# Mutating a nanobody against a GrpB family protein

The target was a GrpB family protein from Alphaproteobacteria.

Target sequence: MVELTEHAPEWADQFEDEALRISRVLGDNLTSIHHIGSTAVPGLVAKPIIDLMAEVASLEACDQAQPAMQLLGYEAMGAYGIPGRRYFRKFNADRRRTHHLHVFLNGSDHAIRHLAFRDYLIAHPETAGEYGNLKRKLSKIDGGDWDSYVSGKEKFINSTERLALTWVAGRGE

Starting nanobody: QVQLVESGGGLVQAGGSLRLSCAASGSSGKGRVMGWYRQAPGKQRELVAAITSKGTIYYADSVKGRFTLSRDNAKNTVYLQMNSLKPEDTAVYYCNVLNNYRYWGQGTQVTVSS

The two are predicted to dock like this:
């Protein structure tokens, strides 16, 4: 079952609290940490899971931090299908996912794509609205099974990401 | 790129007090998590205290009850009042904001003599 929540202003605060906890664990290895994903886009309906993205100087040092990340409640998932990523999931006491952490090397194309996608949707509320409507439609199909929900969004995400990357390139000079 | 300048360090006897200041240039500190870090020789830089956009304050266990963090939004400045200082507080103190960890200032030296 996929449950969607209307955008909550508190998600930005939840990001800041968690980013601070993660920064204590990653220490000098951490060079940036960002709120990404749908919870970072005002007005966009989302699952209430805070997606964070960190850029680090060393993935090896990130791997060495896994025991400390576990003390914060994170499960280390390795690359989880994306080469050059370290992926972590955090659960609350009710065993519901509350946070996802994506870790990349400084300057990774994956990090750039995540930021471009977020920034594009923030700057284009009409596109964010279309995305929200797509999510609502997909969440109601036949009990909202997870694989169908994810695959149904894929075309929108891929095309929008391409637009976002072009748009960012035109802005950044 | 955010410019942050630390000041207020010095030499003080154990049990003494110091107040550190961190001035951010432009709008660097507005609406951001700001924090103080310290690094003793041969050790990693560690978070000492931080304040979130909403004003929630975190302190490392080693400084709770002795250090007080405050923010002056009008001056874009964060202060760390350090009381009851101990020799183990000796370090270079740095300030920074969330998402600026690629760039660190020179810091301000705090030396606590026994």
């Amino acid at each position: 079952m996929v449950e969607l929540t209307e955008h909550a202003p508190e998600w930005a605060d939840q990001f800041e609290d968690e980013a601070l906890r993660i920064s204590r664990v990653l220490g000098d290895n951490l060079t940036s940490i960002h709120h990404i994903g749908s919870t970072a886009v005002p007005g966009l309906v989302a699952k209430p899971i805070i997606d964070l993205m960190a850029e680090v100087a060393s993935l090896e040092a990130c791997d060495q931090a896994q025991p400390a990340m576990q003390l914060l409640g994170y499960e280390a998932m390795g690359a989880y299908g994306i080469p050059g990523r370290r992926y972590f999931r955090k659960f609350n006491a009710d065993r519901r996912r509350t946070h996802h952490l994506h870790v990349f090397l400084n300057g990774s194309d994956h990090a750039i794509r995540h930021l471009a996608f977020r920034d594009y949707l923030i700057a284009h509320p009409e596109t964010a609205g279309e995305y929200g409507n797509l999510k609502r439609k997909l969440s109601k199909i036949d009990g909202g099974d997870w694989d169908s929900y994810v695959s149904g969004k894929e075309k929108f995400i891929n095309s929008t990401e391409r637009l976002a990357l072009t748009w960012v390139a035109g802005r950044g000079e | 790129q955010v410019q942050l300048v630390e000041s207020g360090g010095g030499l003080v006897q154990a049990g003494g007090s110091l107040r550190l200041s961190c001035a951010a240039s432009g709008s660097s500190g507005k609406g951001r998590v700001m924090g103080w870090y310290r690094q003793a020789p041969g050790k990693q830089r560690e978070l000492v205290a931080a304040i979130t956009s909403k004003g929630t304050i975190y302190y490392a266990d080693s400084v709770k009850g002795r250090f007080t963090l405050s923010r002056d939004n009008a001056k874009n400045t964060v202060y760390l009042q350090m009381n009851s200082l101990k020799p183990e507080d000796t370090a270079v103190y740095y300030c920074n904001v969330l998402n600026n960890y690629r760039y660190w200032g020179q810091g301000t030296q705090v030396t606590v003599s026994s």

Every structure and outcome here reflects a computational prediction of the interface, not a lab measurement.

## 1. Lys54 to Arg, Arg102 to Glu

Mutating Lys54 to Arg in CDR2 and Arg102 to Glu in CDR3 (numbered sequentially along the chain) gave a poorer predicted binder. Arg54 kept the salt bridge to target Asp13 and added one to Asp17, but position 102 lost its bridge to target Glu55. Placing an acid near that glutamate probably outweighed the gain, though the mutations were not separated.

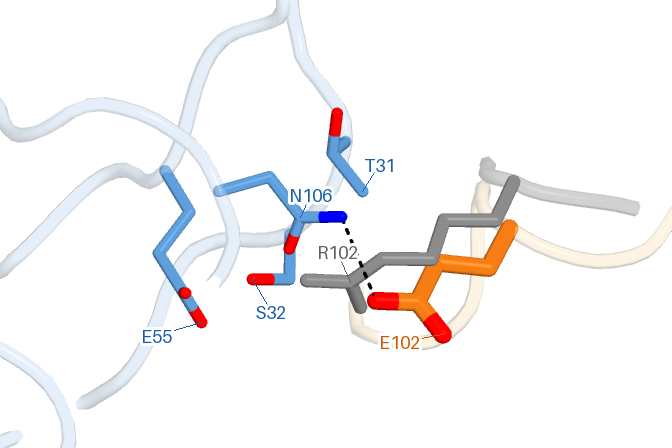
Arg102 to Glu, with the old side chain gray, the new one orange, and target Thr31, Ser32, Glu55 and Asn106 blue. The close-ups each come from a single predicted structure, whose polar contacts are dashed; some don't hold up in repeat predictions, and the text doesn't count them.

## 2. Tyr58 to Asp, Tyr101 to Asn

Tyr58 to Asp in CDR2, with Tyr101 to Asn in CDR3, improved predicted binding, and this variant became the reference. Tyr58 had rested against target Arg24, whereas Asp58 formed a salt bridge with it and also touched Leu20. Asn101 largely gave up the tyrosine's contacts with target Leu30 and Thr31. The pose shifted, bringing binder Thr52 against target Glu16 and Leu20. The new charge pair is a plausible cause, but either mutation could have contributed.

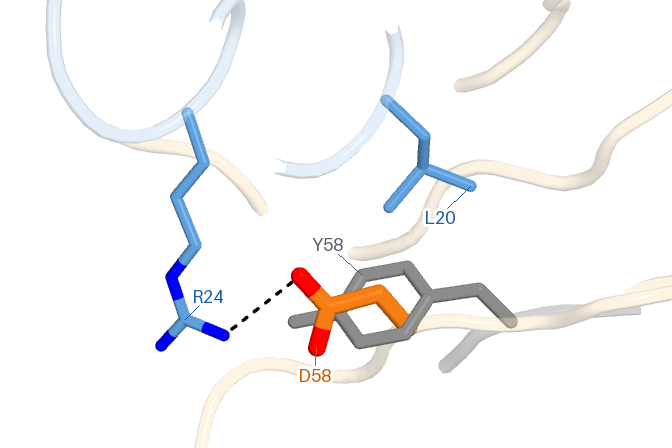
Tyr58 to Asp beside target Leu20 and Arg24.

## 3. Thr52 to Ser

Thr52 to Ser in CDR2 was predicted to weaken binding greatly. Threonine had touched both Glu16 and Leu20 on the target helix, while serine reached only Glu16. The two differ by one methyl group, which apparently supplied an important hydrophobic contact with the leucine.

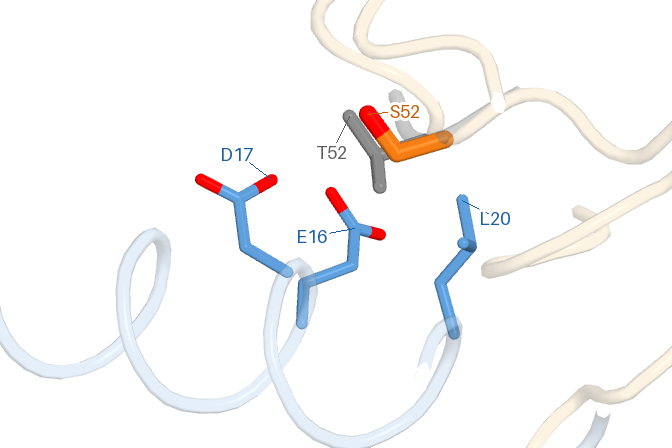
Thr52 to Ser with target Glu16, Asp17 and Leu20.

## 4. Arg32 to Ile, Ala50 to Phe

With Arg32 to Ile in CDR1 and Ala50 to Phe in CDR2, predicted binding was much weaker. Arg32 had lain against target Phe15 and Glu16, but Ile32 only grazed Glu16. Phe50 still met target Leu20, while packing against target Asp17, Arg24 and Asp28 was lost elsewhere. The bulky ring may have pushed the surfaces apart.

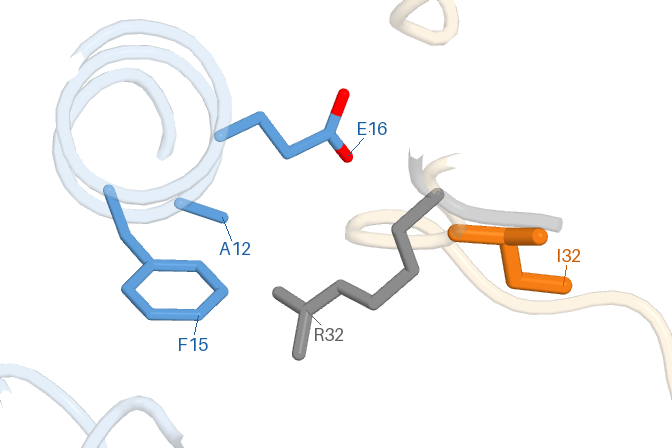
Arg32 to Ile near target Ala12, Phe15 and Glu16.

## 5. Asn100 to Leu, Arg102 to Tyr

The CDR3 pair Asn100 to Leu and Arg102 to Tyr made a far poorer predicted binder. The old residues had formed backbone-to-backbone hydrogen bonds with Ile33 and Thr31 of a target strand, and Arg102 had also bonded to the backbone of target Gly27. All of these disappeared, suggesting that the loop no longer lined up with the strand.

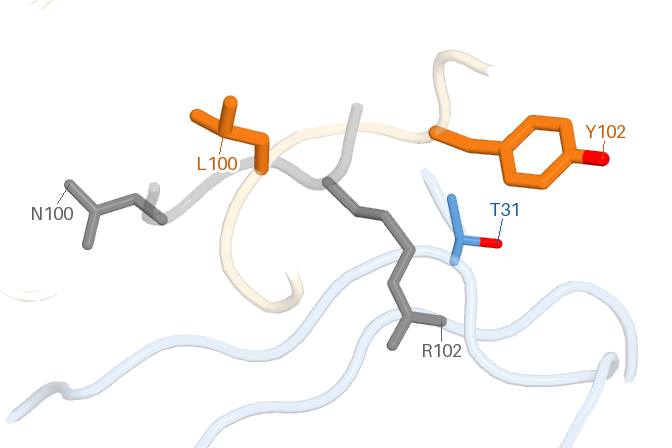
Asn100 to Leu and Arg102 to Tyr near target Thr31, with the old binder overlaid on the new pose.

## 6. Asn100 to Gly

Asn100 to Gly in CDR3 was predicted to strengthen binding and was carried into the reference. Glycine gave up the contact with target His34 but kept the backbone bond to target Ile33, and binder Arg102 gained a hydrogen bond to the backbone of target Leu30. Glycine's flexibility may have let the loop settle more comfortably along the strand.

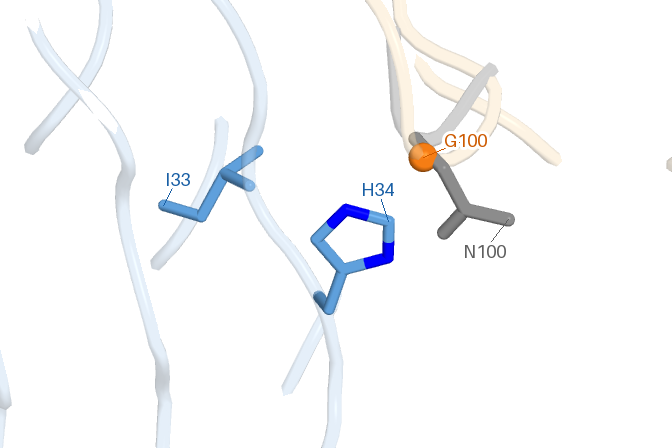
Asn100 to Gly beside target Ile33 and His34.

## 7. Val33 to Ile

Predicted binding was essentially unchanged by Val33 to Ile in CDR1, so the reference kept valine. The longer side chain reached target Ala19 as well as Leu20, but binder Ala50 lost its own contact with Leu20. The gain and loss may have cancelled.

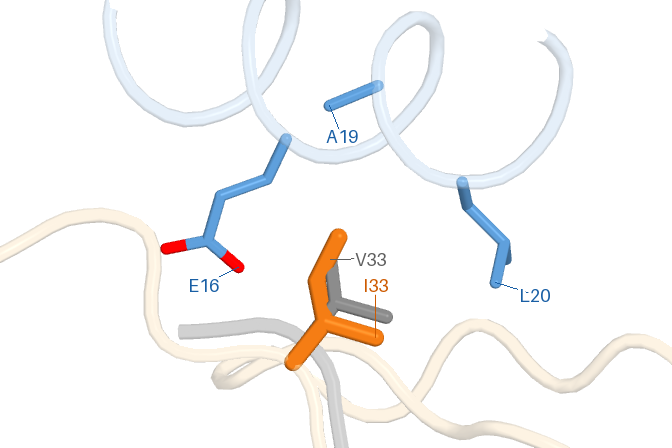
Val33 to Ile with target Glu16, Ala19 and Leu20.

## 8. Ile51 to Phe, Arg102 to Asn

Combining Ile51 to Phe in CDR2 with Arg102 to Asn in CDR3 sharply reduced predicted binding. Contacts at the mutated positions did not explain this: Asn102 reproduced those of arginine, and residue 51 still only brushed target Leu20. Nearby, however, binder Ser53 lost its backbone hydrogen bond to target Glu16, and Thr56 its bond to target Asp17. Phenylalanine may have distorted CDR2, although losing arginine's charge could also have mattered.

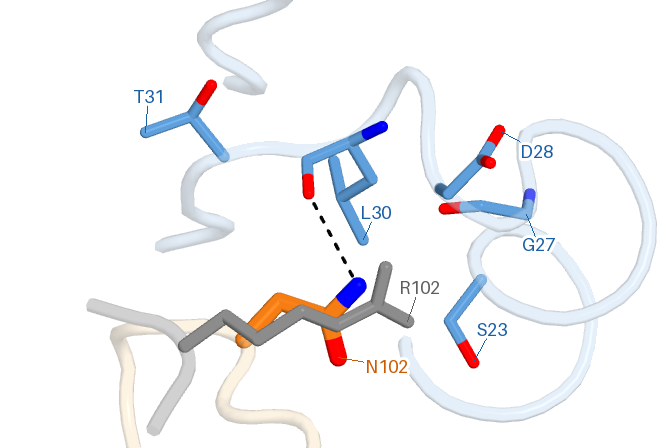
Arg102 to Asn among target Ser23, Gly27, Asp28, Leu30 and Thr31.

## 9. Arg32 to Ile

On its own, Arg32 to Ile in CDR1 left predicted binding about the same and was not kept. Isoleucine lay against target Phe15 and Glu16, where this reference's arginine made only a glancing contact with Glu16. That tolerance points to Phe50 as the likelier problem in variant 4, though the reference had changed in between.

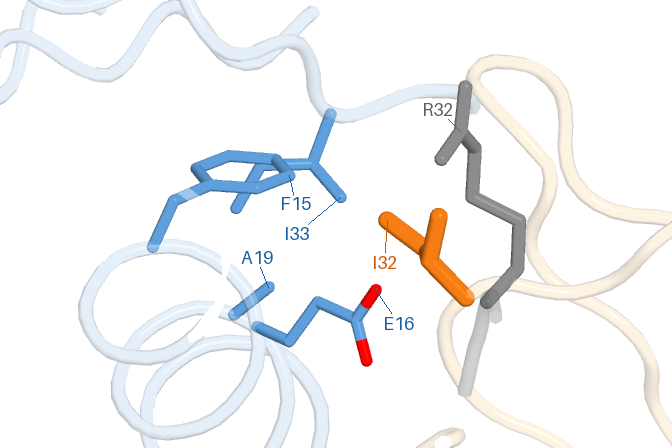
Arg32 to Ile with target Phe15, Glu16, Ala19 and Ile33.

## 10. Ser53 to His, Asp58 to Val, Gly100 to Val

The variant carrying Ser53 to His and Asp58 to Val in CDR2, plus Gly100 to Val in CDR3, was expected to be a much weaker binder. The old residues had supplied hydrogen bonds to target Glu16, the salt bridge to Arg24 and the backbone bond to Ile33. The variant could not be placed reliably on the target, so its contacts were unknown and no single mutation could be blamed.

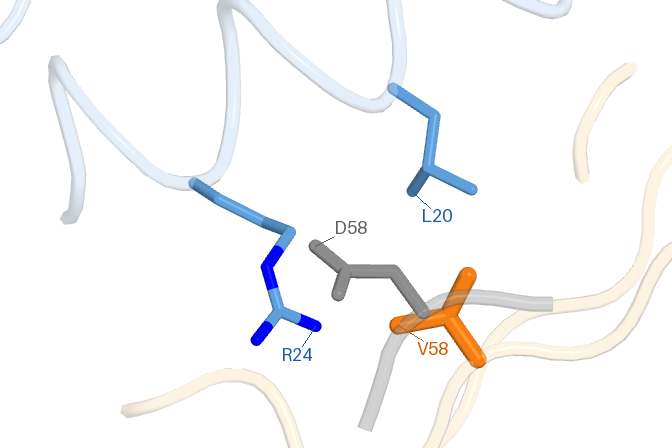
Asp58 to Val with target Leu20 and Arg24.

## 11. Ala50 to Glu, Ile51 to Met

Ala50 to Glu and Ile51 to Met, neighbours in CDR2, reduced predicted binding. Glu50 traded alanine's contact with target Leu20 for a hydrogen bond to Ser23, and binder Val33 also lost touch with that leucine. Met51 stayed as peripheral as isoleucine. A charged group may be a poor fit beside this hydrophobic patch.

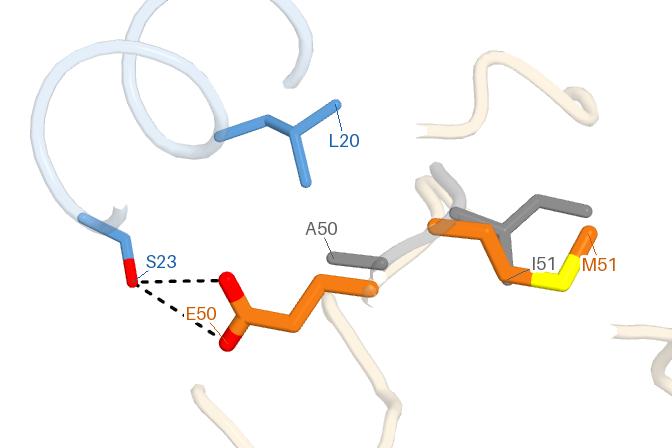
Ala50 to Glu and Ile51 to Met near target Leu20 and Ser23.

## 12. Tyr59 to Asp, Asn101 to Gly

After Tyr59 to Asp in CDR2 and Asn101 to Gly in CDR3, predicted binding was roughly unchanged, and the reference stood. Position 59 lost its backbone hydrogen bond to target Arg24, while position 101 remained at the fringe of the target strand. That bond, and a few contacts lost elsewhere, seemed either dispensable or compensated for.

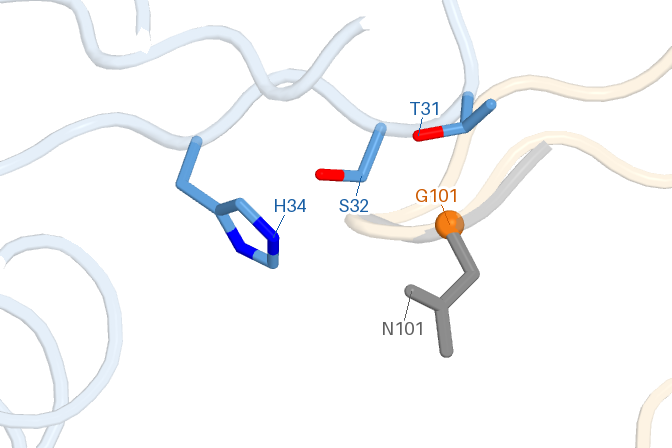
Asn101 to Gly beside target Thr31, Ser32 and His34.

## 13. Gly31 to Ile, Val33 to Ile, Leu98 to Ile

Gly31 to Ile and Val33 to Ile in CDR1, together with Leu98 to Ile in CDR3, gave a better predicted binder that became the reference. Binder Ile31 made no consistent target contact, and binder Ile33 again covered target Ala19 and Leu20. Ile98 stayed against target Ile33 but lost Leu30. Since Val33 to Ile alone had been neutral, the gain presumably needed at least one of the other mutations. The contacts did not show why.

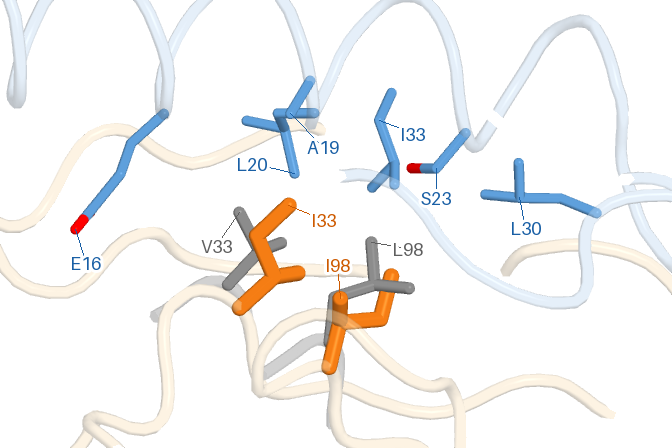
Leu98 to Ile and Val33 to Ile with target Ala19, Leu20, Leu30 and Ile33.

## 14. Arg32 to Ser

Arg32 to Ser in CDR1 made little difference to predicted binding and was not adopted. In this reference, arginine leaned on target Phe15 and formed a salt bridge with Glu16, while serine scarcely reached either. As in variant 9, this side chain appeared to add little overall.

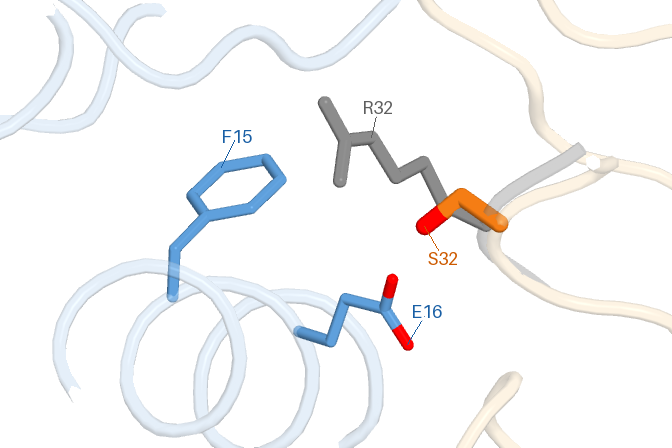
Arg32 to Ser near target Phe15 and Glu16.

## 15. Lys54 to His, Thr56 to Leu

Predicted binding held about level with Lys54 to His and Thr56 to Leu in CDR2, leaving the reference in place. His54 kept lysine's contact with target Asp13 and hydrogen-bonded to both Asp13 and Asp17. Leu56 lost threonine's hydrogen bond to target Asp17 but reached Leu20, so the exchanges may have balanced.

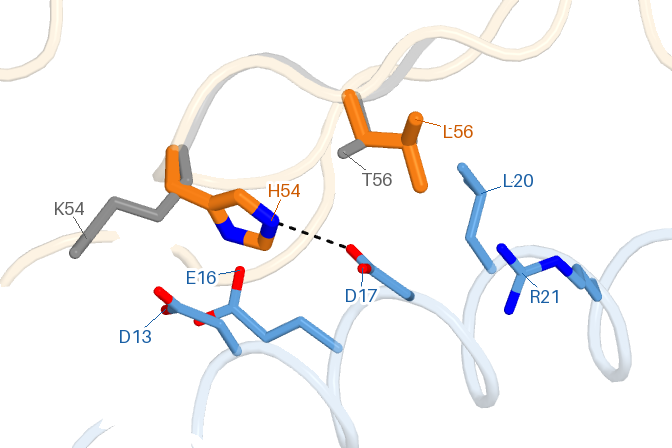
Lys54 to His and Thr56 to Leu with target Asp13, Asp17 and Leu20.

## What this target wants from a binder

The best design was variant 13, a far better predicted binder than the starting nanobody. It carried Gly31 to Ile, Val33 to Ile, Tyr58 to Asp, Leu98 to Ile, Asn100 to Gly and Tyr101 to Asn.

Final sequence: QVQLVESGGGLVQAGGSLRLSCAASGSSGKIRIMGWYRQAPGKQRELVAAITSKGTIDYADSVKGRFTLSRDNAKNTVYLQMNSLKPEDTAVYYCNVINGNRYWGQGTQVTVSS

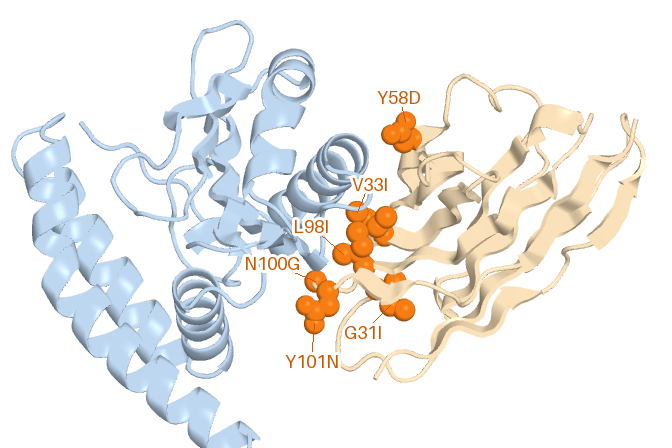
The final complex, with the target pale blue, the binder pale orange and the mutated side chains as orange spheres.

Along the target helix, the predictions favored compact side chains around Leu20: valine or isoleucine at binder position 33 and, most clearly, threonine at 52. Polar partners flanked this patch, with binder Ser53 bonding to target Glu16, Asp58 pairing with target Arg24, and framework Arg45 pairing with Asp28 in the following target loop.

Along the target strand, they favored backbone pairing through Gly100 and Arg102 of CDR3, with Ile98 against target Ile33. Every variant that replaced Arg102 was a poorer predicted binder, though each carried a second mutation.

Binder positions 32, 54, 56, 59 and 101 tolerated the substitutions tried. The predictions argued against serine at 52 and, less certainly because the mutations came in combinations, against bulk or charge at 50, replacing Ile51, and branched hydrophobic residues at 100.